The binder covers a patch of the Actinomycetota copper chaperone CopZ made up of a glutamate-rich helix, the loop that follows it and the start of a strand. The binder is an antibody Fv. All structures and binding outcomes described here are computed predictions, not measurements.

Target sequence: MSQTLIQTSRAREYQVAGMSCTHCVSSVREEVSEIPGVGAVEIDLATGRLVVAGEGVSDDAVAAAVAEAGYEVAR

Starting design: VH: EVQLVESGAEVKKPGSSVKVSCMASGGTSTNILASWVRQAPGQGLEWMGGIITTYDYINYAQKFQGRVTITADASTSTVYMELSSLRSEDTAVYYCARRVRIVLSGGLEVRIWVWGQGTTVTVSS VL: QSALTQPASLSGSPGQSITISCSGSSSYFENDFWISWYQQHPGKAPKLIIYDASKRPSGVSDRLSGSKSGTTASLTISGLQAEDEADYYCSSRDSSGNYVFGGGTKLTVL

Computed backbone of the complex, before any changes:
Amino acid sequence: MSQTLIQTSRAREYQVAGMSCTHCVSSVREEVSEIPGVGAVEIDLATGRLVVAGEGVSDDAVAAAVAEAGYEVAR
Amino acid sequence: EVQLVESGAEVKKPGSSVKVSCMASGGTSTNILASWVRQAPGQGLEWMGGIITTYDYINYAQKFQGRVTITADASTSTVYMELSSLRSEDTAVYYCARRVRIVLSGGLEVRIWVWGQGTTVTVSS
Amino acid sequence: QSALTQPASLSGSPGQSITISCSGSSSYFENDFWISWYQQHPGKAPKLIIYDASKRPSGVSDRLSGSKSGTTASLTISGLQAEDEADYYCSSRDSSGNYVFGGGTKLTVL
Repeated sequence: MSQTLIQTSRAREYQVAGMSCTHCVSSVREEVSEIPGVGAVEIDLATGRLVVAGEGVSDDAVAAAVAEAGYEVAR
Repeated sequence: EVQLVESGAEVKKPGSSVKVSCMASGGTSTNILASWVRQAPGQGLEWMGGIITTYDYINYAQKFQGRVTITADASTSTVYMELSSLRSEDTAVYYCARRVRIVLSGGLEVRIWVWGQGTTVTVSS
Repeated sequence: QSALTQPASLSGSPGQSITISCSGSSSYFENDFWISWYQQHPGKAPKLIIYDASKRPSGVSDRLSGSKSGTTASLTISGLQAEDEADYYCSSRDSSGNYVFGGGTKLTVL
């Protein structure tokens, strides 16, 4: 599956454990999208890969949003 | 199931301030994501500002910067918008909107915008 | 001028389909989560009809559908009925949380 191209903004990648359905992806996307400074959010359910584009977005904020959705950022 | 209750209609004189409240019922979230939107008679919807208490983040539309203050009280699940230095052009219906998490059948969660019915503020001498 | 451009008015006959466009700078279209549509009948508060660009809240007819392509969001109403006559607003935000509304589209059913 090809990735959507992430452009020009700071993009960070994360692994998210425990996502097993499309609704899981939607929940994570909704929580991460509410972090101030987040723009595009891409999630690959098959791999658990989360890509977050934005400005001023900390790893701790992303981890907290993923936890709020009920999942966990793996190391 | 979440309902937003806004404070009652207000008639104000130019130069004064108005503070509108918006309390959520039926919800359990301590985190508040809210916006204030107004609509002058015969006009469209105009965003004034919003607050995200999780991140201590408040953002105002440039048009209202310096005149609007948005605050929240998590203990009562209430959001406030105060608009100062009122002018006749501020006559409008003021809506609160909150992004709330709801649980659908099967345990699925979604987040949607829920709107209050609006608070009419009339500014006249 | 609104940051999101909608046609000021549209009309259609009962049974037809119509599509209302909403266009703006790419900064408002980076995330489907930001895009909503509202329906407003005269004298009433706006009603959310589409969220996350394409999803319908409970109680909204499946005749209403939303989509997004590039820097344009679209609301399509199929099987047009008299109760669809209303004002329609799109909304979005940018990454900093600056929300905007389109100027609104007055839909007339003839």

Numbering is sequential along each chain and follows no antibody scheme. Each round mutates the current lead, initially the starting design, and is compared with it.

Round 1 introduces heavy-chain Y55→L/L108→I and light-chain S95→I, and the variant ranks about level with the current lead. Light-chain I95 keeps the backbone hydrogen bond to target G37 and adds packing against G37, V38 and G39. Heavy-chain L55, however, loses the tyrosine's packing against target I35 and P36, while heavy-chain I108 still meets target H23. Gain and loss may cancel, and nothing is carried forward.

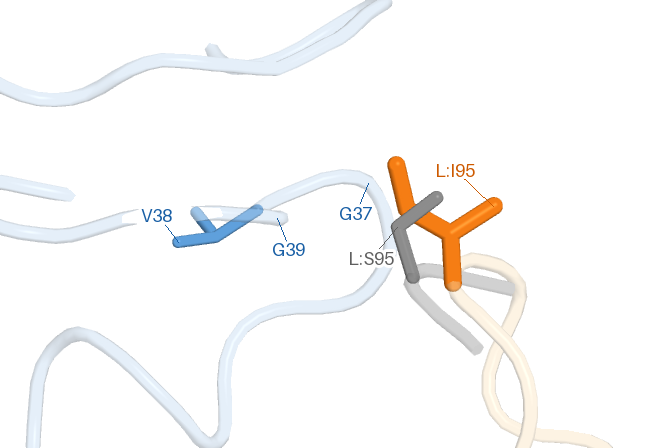
Light-chain S95→I beside target G37, V38 and G39, with the old side chain gray, the new one orange and target residues blue. Dashes in these pictures mark polar contacts in a single prediction; only those that persist from model to model count as bonds in the text.

Round 2 pairs heavy-chain R111→N with light-chain N31→Y, and the predicted effect is strongly negative. In the current lead, R111 of heavy-chain CDR3 forms salt bridges with target E31 and E34, while light-chain N31 hydrogen-bonds to target S33 and the G39 backbone. The variant cannot be placed reliably on CopZ. Losing a positive charge opposite the acidic helix is a plausible cause, though the bulky tyrosine may contribute.

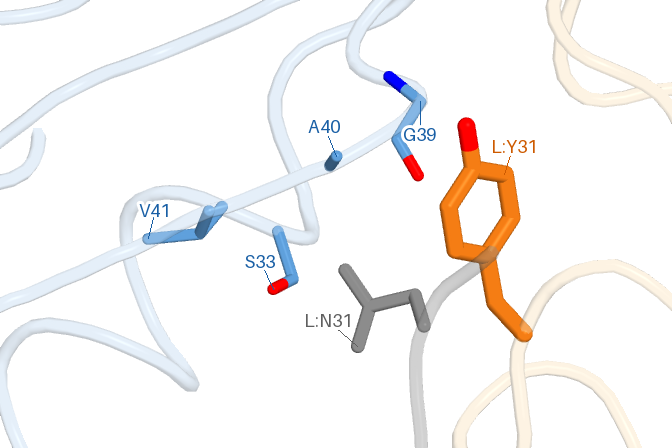
Light-chain N31→Y with target S33, G39, A40 and V41.

In round 3, light-chain N31→D/F33→I/S95→P leaves predicted binding essentially unchanged. D31 trades the asparagine's hydrogen bonds for a salt bridge to target R29, contact with A40 and a hydrogen bond to the V41 backbone. Light-chain I33 rests against target R29 instead of E30, S33 and E34. Light-chain P95 contacts target G39 but loses the backbone bond to G37. The contacts are rearranged without evident benefit, and the current lead stays.

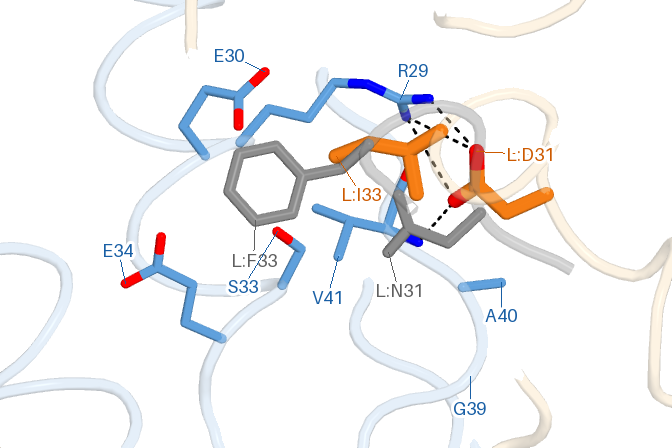
Light-chain N31→D/F33→I with target R29, E30, S33, E34 and G39 to V41.

Round 4 combines heavy-chain Y55→D/R111→G with light-chain E30→F and ranks far lower. No dependable binding orientation emerges. Glycine cannot supply the arginine's salt bridges, and aspartate replaces a ring lying against target I35 and P36 with a negative charge near an acidic surface. Either could be costly. Light-chain E30 only grazes target G39 and A40 in the current lead, but its part cannot be separated out.

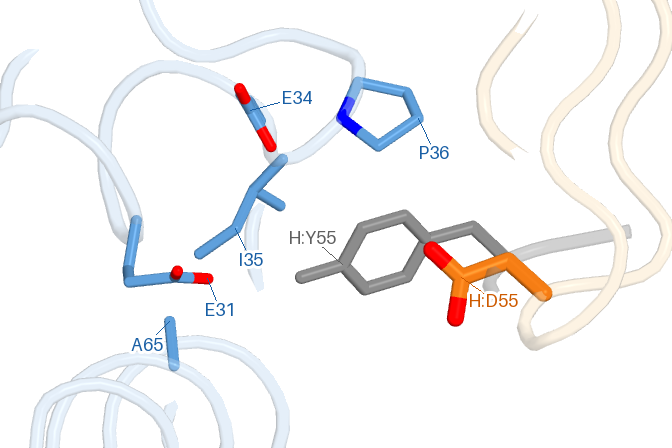
Heavy-chain Y55→D, superimposed on the earlier design's pose, with target E31, E34, I35, P36 and A65.

The single mutation of round 5, light-chain F33→E, is predicted to weaken binding. The phenylalanine lies against target E30, S33 and E34, whereas the glutamate contacts R29, E30 and S33 and forms a salt bridge with R29. The new ion pair apparently does not repay the loss of a hydrophobic side chain and the placement of a carboxylate beside target E30.

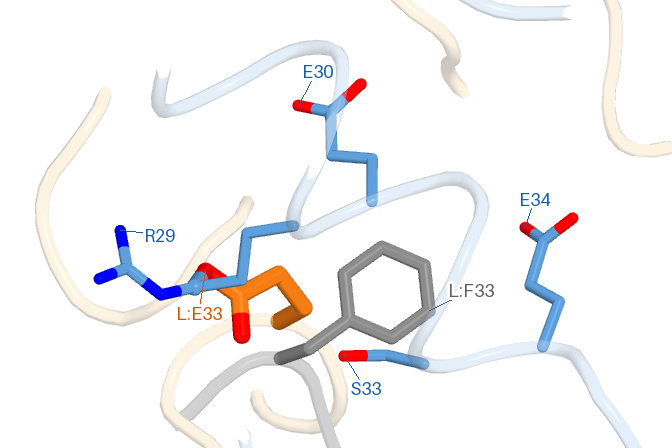
Light-chain F33→E with target R29, E30, S33 and E34.

Round 6 tests heavy-chain R111→W with light-chain E30→S, a variant that is far inferior by the score. Its placement is too uncertain for new contacts to be read. Tryptophan offers bulk but cannot form the arginine's salt bridges with target E31 and E34. Asparagine, glycine and tryptophan at heavy-chain 111 all accompany large losses, which suggests that the charge matters, although none is tested alone.

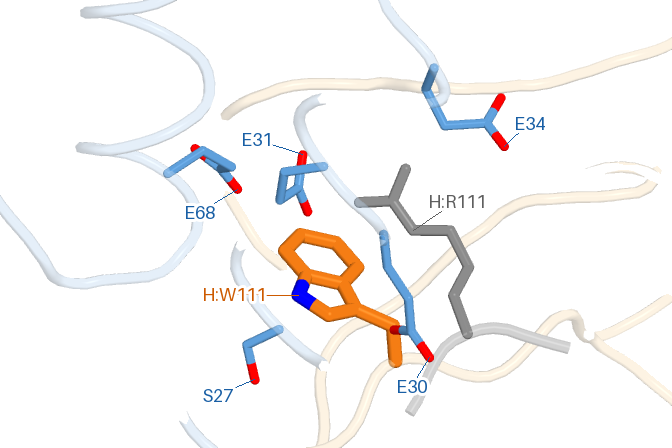
Heavy-chain R111→W with target S27, E30, E31, E34 and E68.

With heavy-chain L33→F/Y57→V and light-chain R93→I, the round 7 variant is expected to be a much weaker binder. In the current lead, heavy-chain L33 and Y57 sit against target E34 and P36, respectively, and light-chain R93 just reaches target S33 and V38. The variant yields no reliable complex. Crowding near E34, reduced cover for P36 and the lost positive charge are all possible causes.

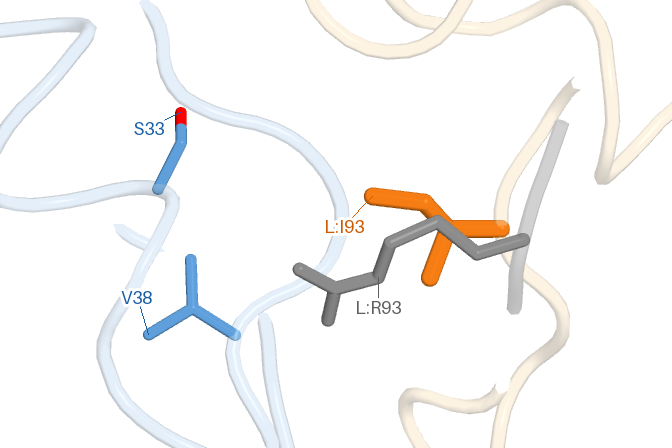
Light-chain R93→I, superimposed on the earlier design's pose, with target S33 and V38.

Round 8 makes heavy-chain L33→K/I52→V and light-chain R93→L, and the design ranks far lower. Again the binding orientation is unresolved. Lysine replaces the leucine that meets target E34, and valine shortens a side chain that only brushes target E34 and P36. This round and the previous one both remove light-chain R93, so its charge may matter more than its marginal contacts imply, but both also alter heavy-chain 33.

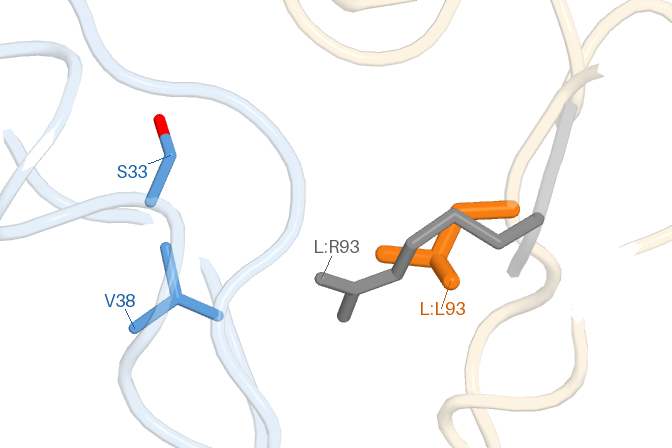
Light-chain R93→L, superimposed on the earlier design's pose, with target S33 and V38.

For heavy-chain V103→L with light-chain S95→A, in round 9, the predicted effect is positive. A95 retains the backbone hydrogen bond to target G37 and now also packs against it, as a small methyl group readily can beside a glycine. Heavy-chain 103 has no consistent target contact before or after, and heavy-chain R101 loses its salt bridge to target E68. The alanine offers the more visible explanation, but neither mutation is isolated. This variant becomes the current lead.

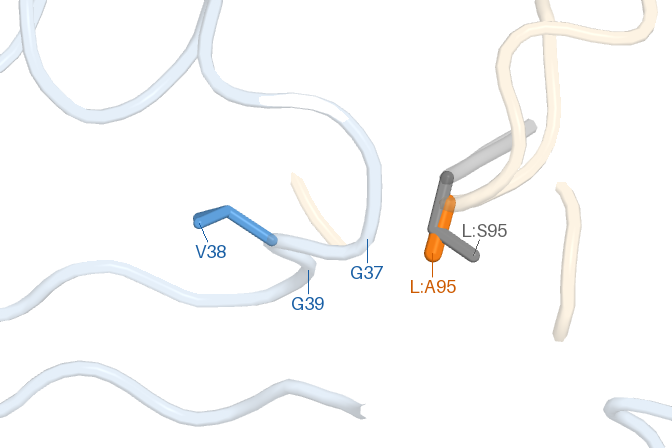
Light-chain S95→A with target G37, V38 and G39.

Round 10, heavy-chain Y57→Q with light-chain N31→D, is predicted to weaken binding greatly. The mutations remove the ring that covers target P36 and the amide that bonds to target S33 and G39, and no trustworthy pose results. Because light-chain D31 is tolerated in round 3, suspicion falls on the polar glutamine, although the aspartate has different neighbours there.

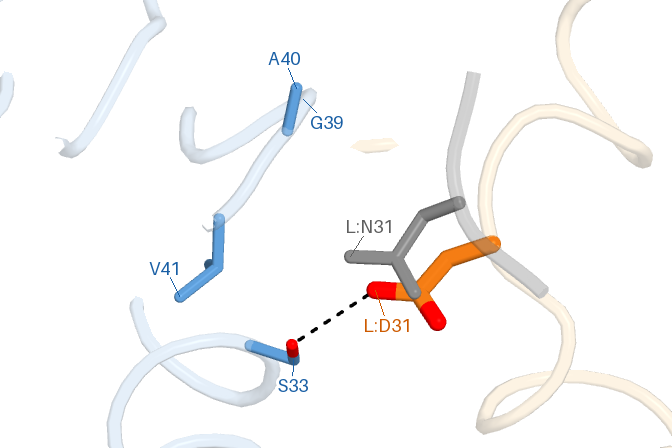
Light-chain N31→D with target S33, G39, A40 and V41.

Round 11 brings heavy-chain Y57→W/R111→K and light-chain S26→I, and the result is about equal by the score. Heavy-chain W57 still covers target P36, and heavy-chain K111 preserves the salt bridges to target E31 and E34. Light-chain 26 makes no steady contact in either form. Keeping an aromatic ring and a positive charge appears to conserve the interface, and the current lead is retained.

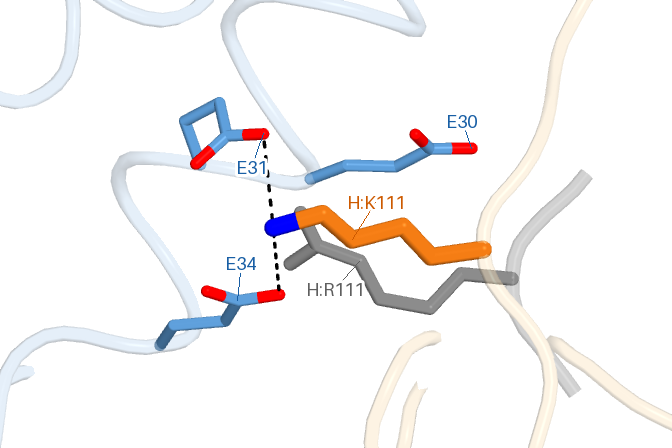
Heavy-chain R111→K with target E30, E31 and E34.

In round 12, heavy-chain L33→H/L108→E/R111→K ranks higher. Each replacement for leucine keeps the packing and adds a hydrogen bond, from heavy-chain H33 to target E34 and from heavy-chain E108 to target H23. Heavy-chain K111 maintains the salt bridges to target E31 and E34, and its backbone bonds to target E30. Giving polar target residues polar partners plausibly helps, though the credit cannot be divided. All three mutations pass into the current lead.

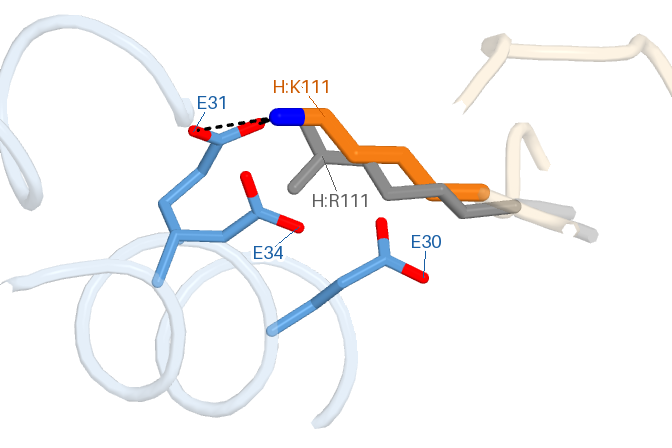
Heavy-chain R111→K beside target E30, E31 and E34.

Round 13 changes only heavy-chain R99→H, and the variant is expected to be a weaker binder. The arginine's salt bridge to target E34 becomes a hydrogen bond. Histidine is shorter and mostly uncharged at neutral pH, so the result suggests that this position needs a full positive charge within reach of the glutamate.

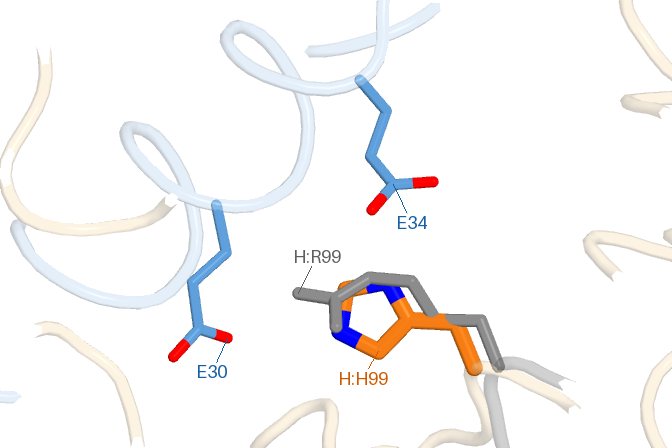
Heavy-chain R99→H with target E30 and E34.

Round 14 joins heavy-chain H33→K/Y57→M to light-chain E30→M, with a strongly negative predicted effect. Heavy-chain K33 stays against target E34 but loses the histidine's hydrogen bond and forms no salt bridge. Heavy-chain M57 still touches target P36, and light-chain M30 gains packing against target G39. These modest changes do not fully explain so large a drop, though methionine may be a poorer partner for proline than an aromatic face.

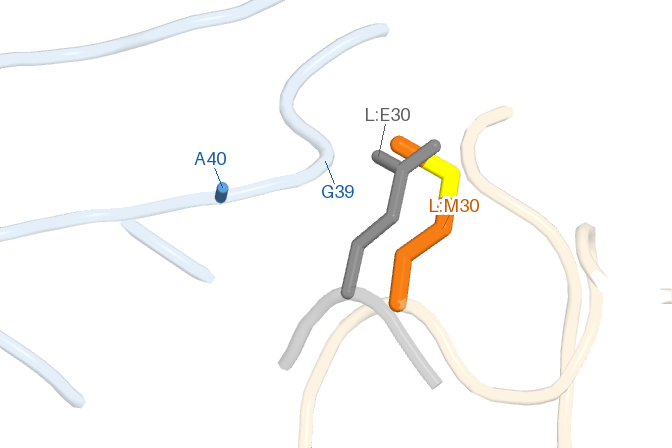
Light-chain E30→M with target G39 and A40.

Light-chain F33→L, alone in round 15, is predicted to strengthen binding. The phenylalanine of the current lead lies against target R29 and E30, and leucine meets the same residues, so the contacts do not account for the gain. A smaller hydrophobic side chain may fit the helix better while avoiding the charge that glutamate brings in round 5. The mutation is adopted into the current lead.

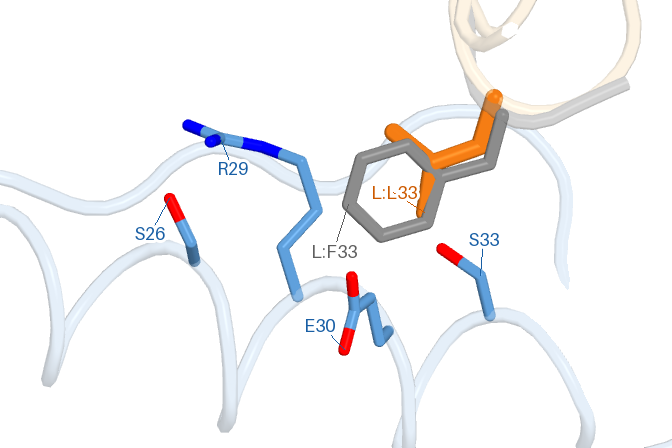
Light-chain F33→L with target S26, R29, E30 and S33.

Round 16 applies heavy-chain Y55→L/R101→Y/E109→Q and is inferior by the score. L55 only skims target E34, I35 and P36, where the tyrosine packs closely. Heavy-chain Y101 exchanges salt bridges with target E30 and E31 for packing and a hydrogen bond to E31, while heavy-chain 109 remains peripheral. New contacts elsewhere, including a salt bridge from heavy-chain R99 to target E30, seem not to compensate.

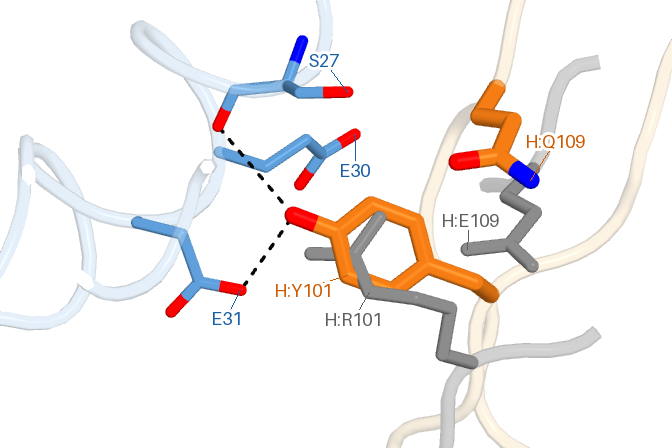
Heavy-chain R101→Y/E109→Q with target S27, E30 and E31.

The best design overall is that of round 15, carrying heavy-chain L33→H/V103→L/L108→E/R111→K and light-chain F33→L/S95→A. It ranks far higher than the starting design, and its interface is predicted with confidence.

Final design: VH: EVQLVESGAEVKKPGSSVKVSCMASGGTSTNIHASWVRQAPGQGLEWMGGIITTYDYINYAQKFQGRVTITADASTSTVYMELSSLRSEDTAVYYCARRVRILLSGGEEVKIWVWGQGTTVTVSS VL: QSALTQPASLSGSPGQSITISCSGSSSYFENDLWISWYQQHPGKAPKLIIYDASKRPSGVSDRLSGSKSGTTASLTISGLQAEDEADYYCSSRDASGNYVFGGGTKLTVL

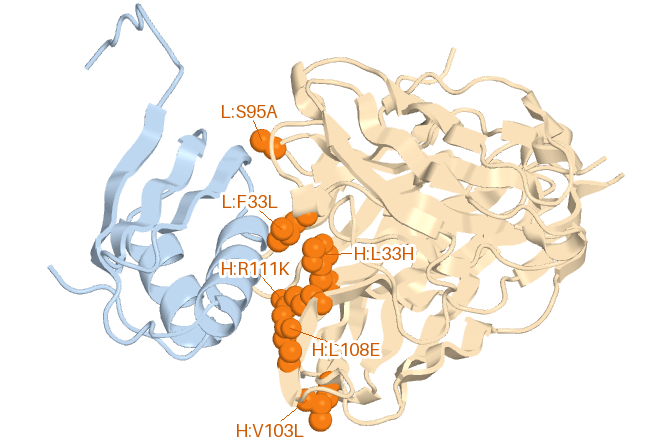
The final complex, with the target pale blue, the binder pale orange and side chains that differ from the start as orange spheres.

The predictions favor a binder that meets the acidic CopZ helix with positive charge. Heavy-chain R99, R101 and either lysine or arginine at 111 together pair with target E30, E31 and E34, and heavy-chain H33 adds a hydrogen bond to target E34. Aromatic rings at heavy-chain 55 and 57 appear to suit the loop around target P36. Heavy-chain E108 lies against target H23, although its hydrogen bond does not persist in the final model. On the light chain, the favored design has leucine at 33 against target R29 and E30, a hydrogen-bonding asparagine at 31, and a small alanine at 95 whose backbone pairs with target G37.

Single mutations argue against histidine at heavy-chain 99 and glutamate at light-chain 33. Combined mutations argue, less directly, against removing the charge at heavy-chain 101 or 111 or light-chain 93, placing lysine at heavy-chain 33, or giving up the aromatic ring at heavy-chain 57 and perhaps 55.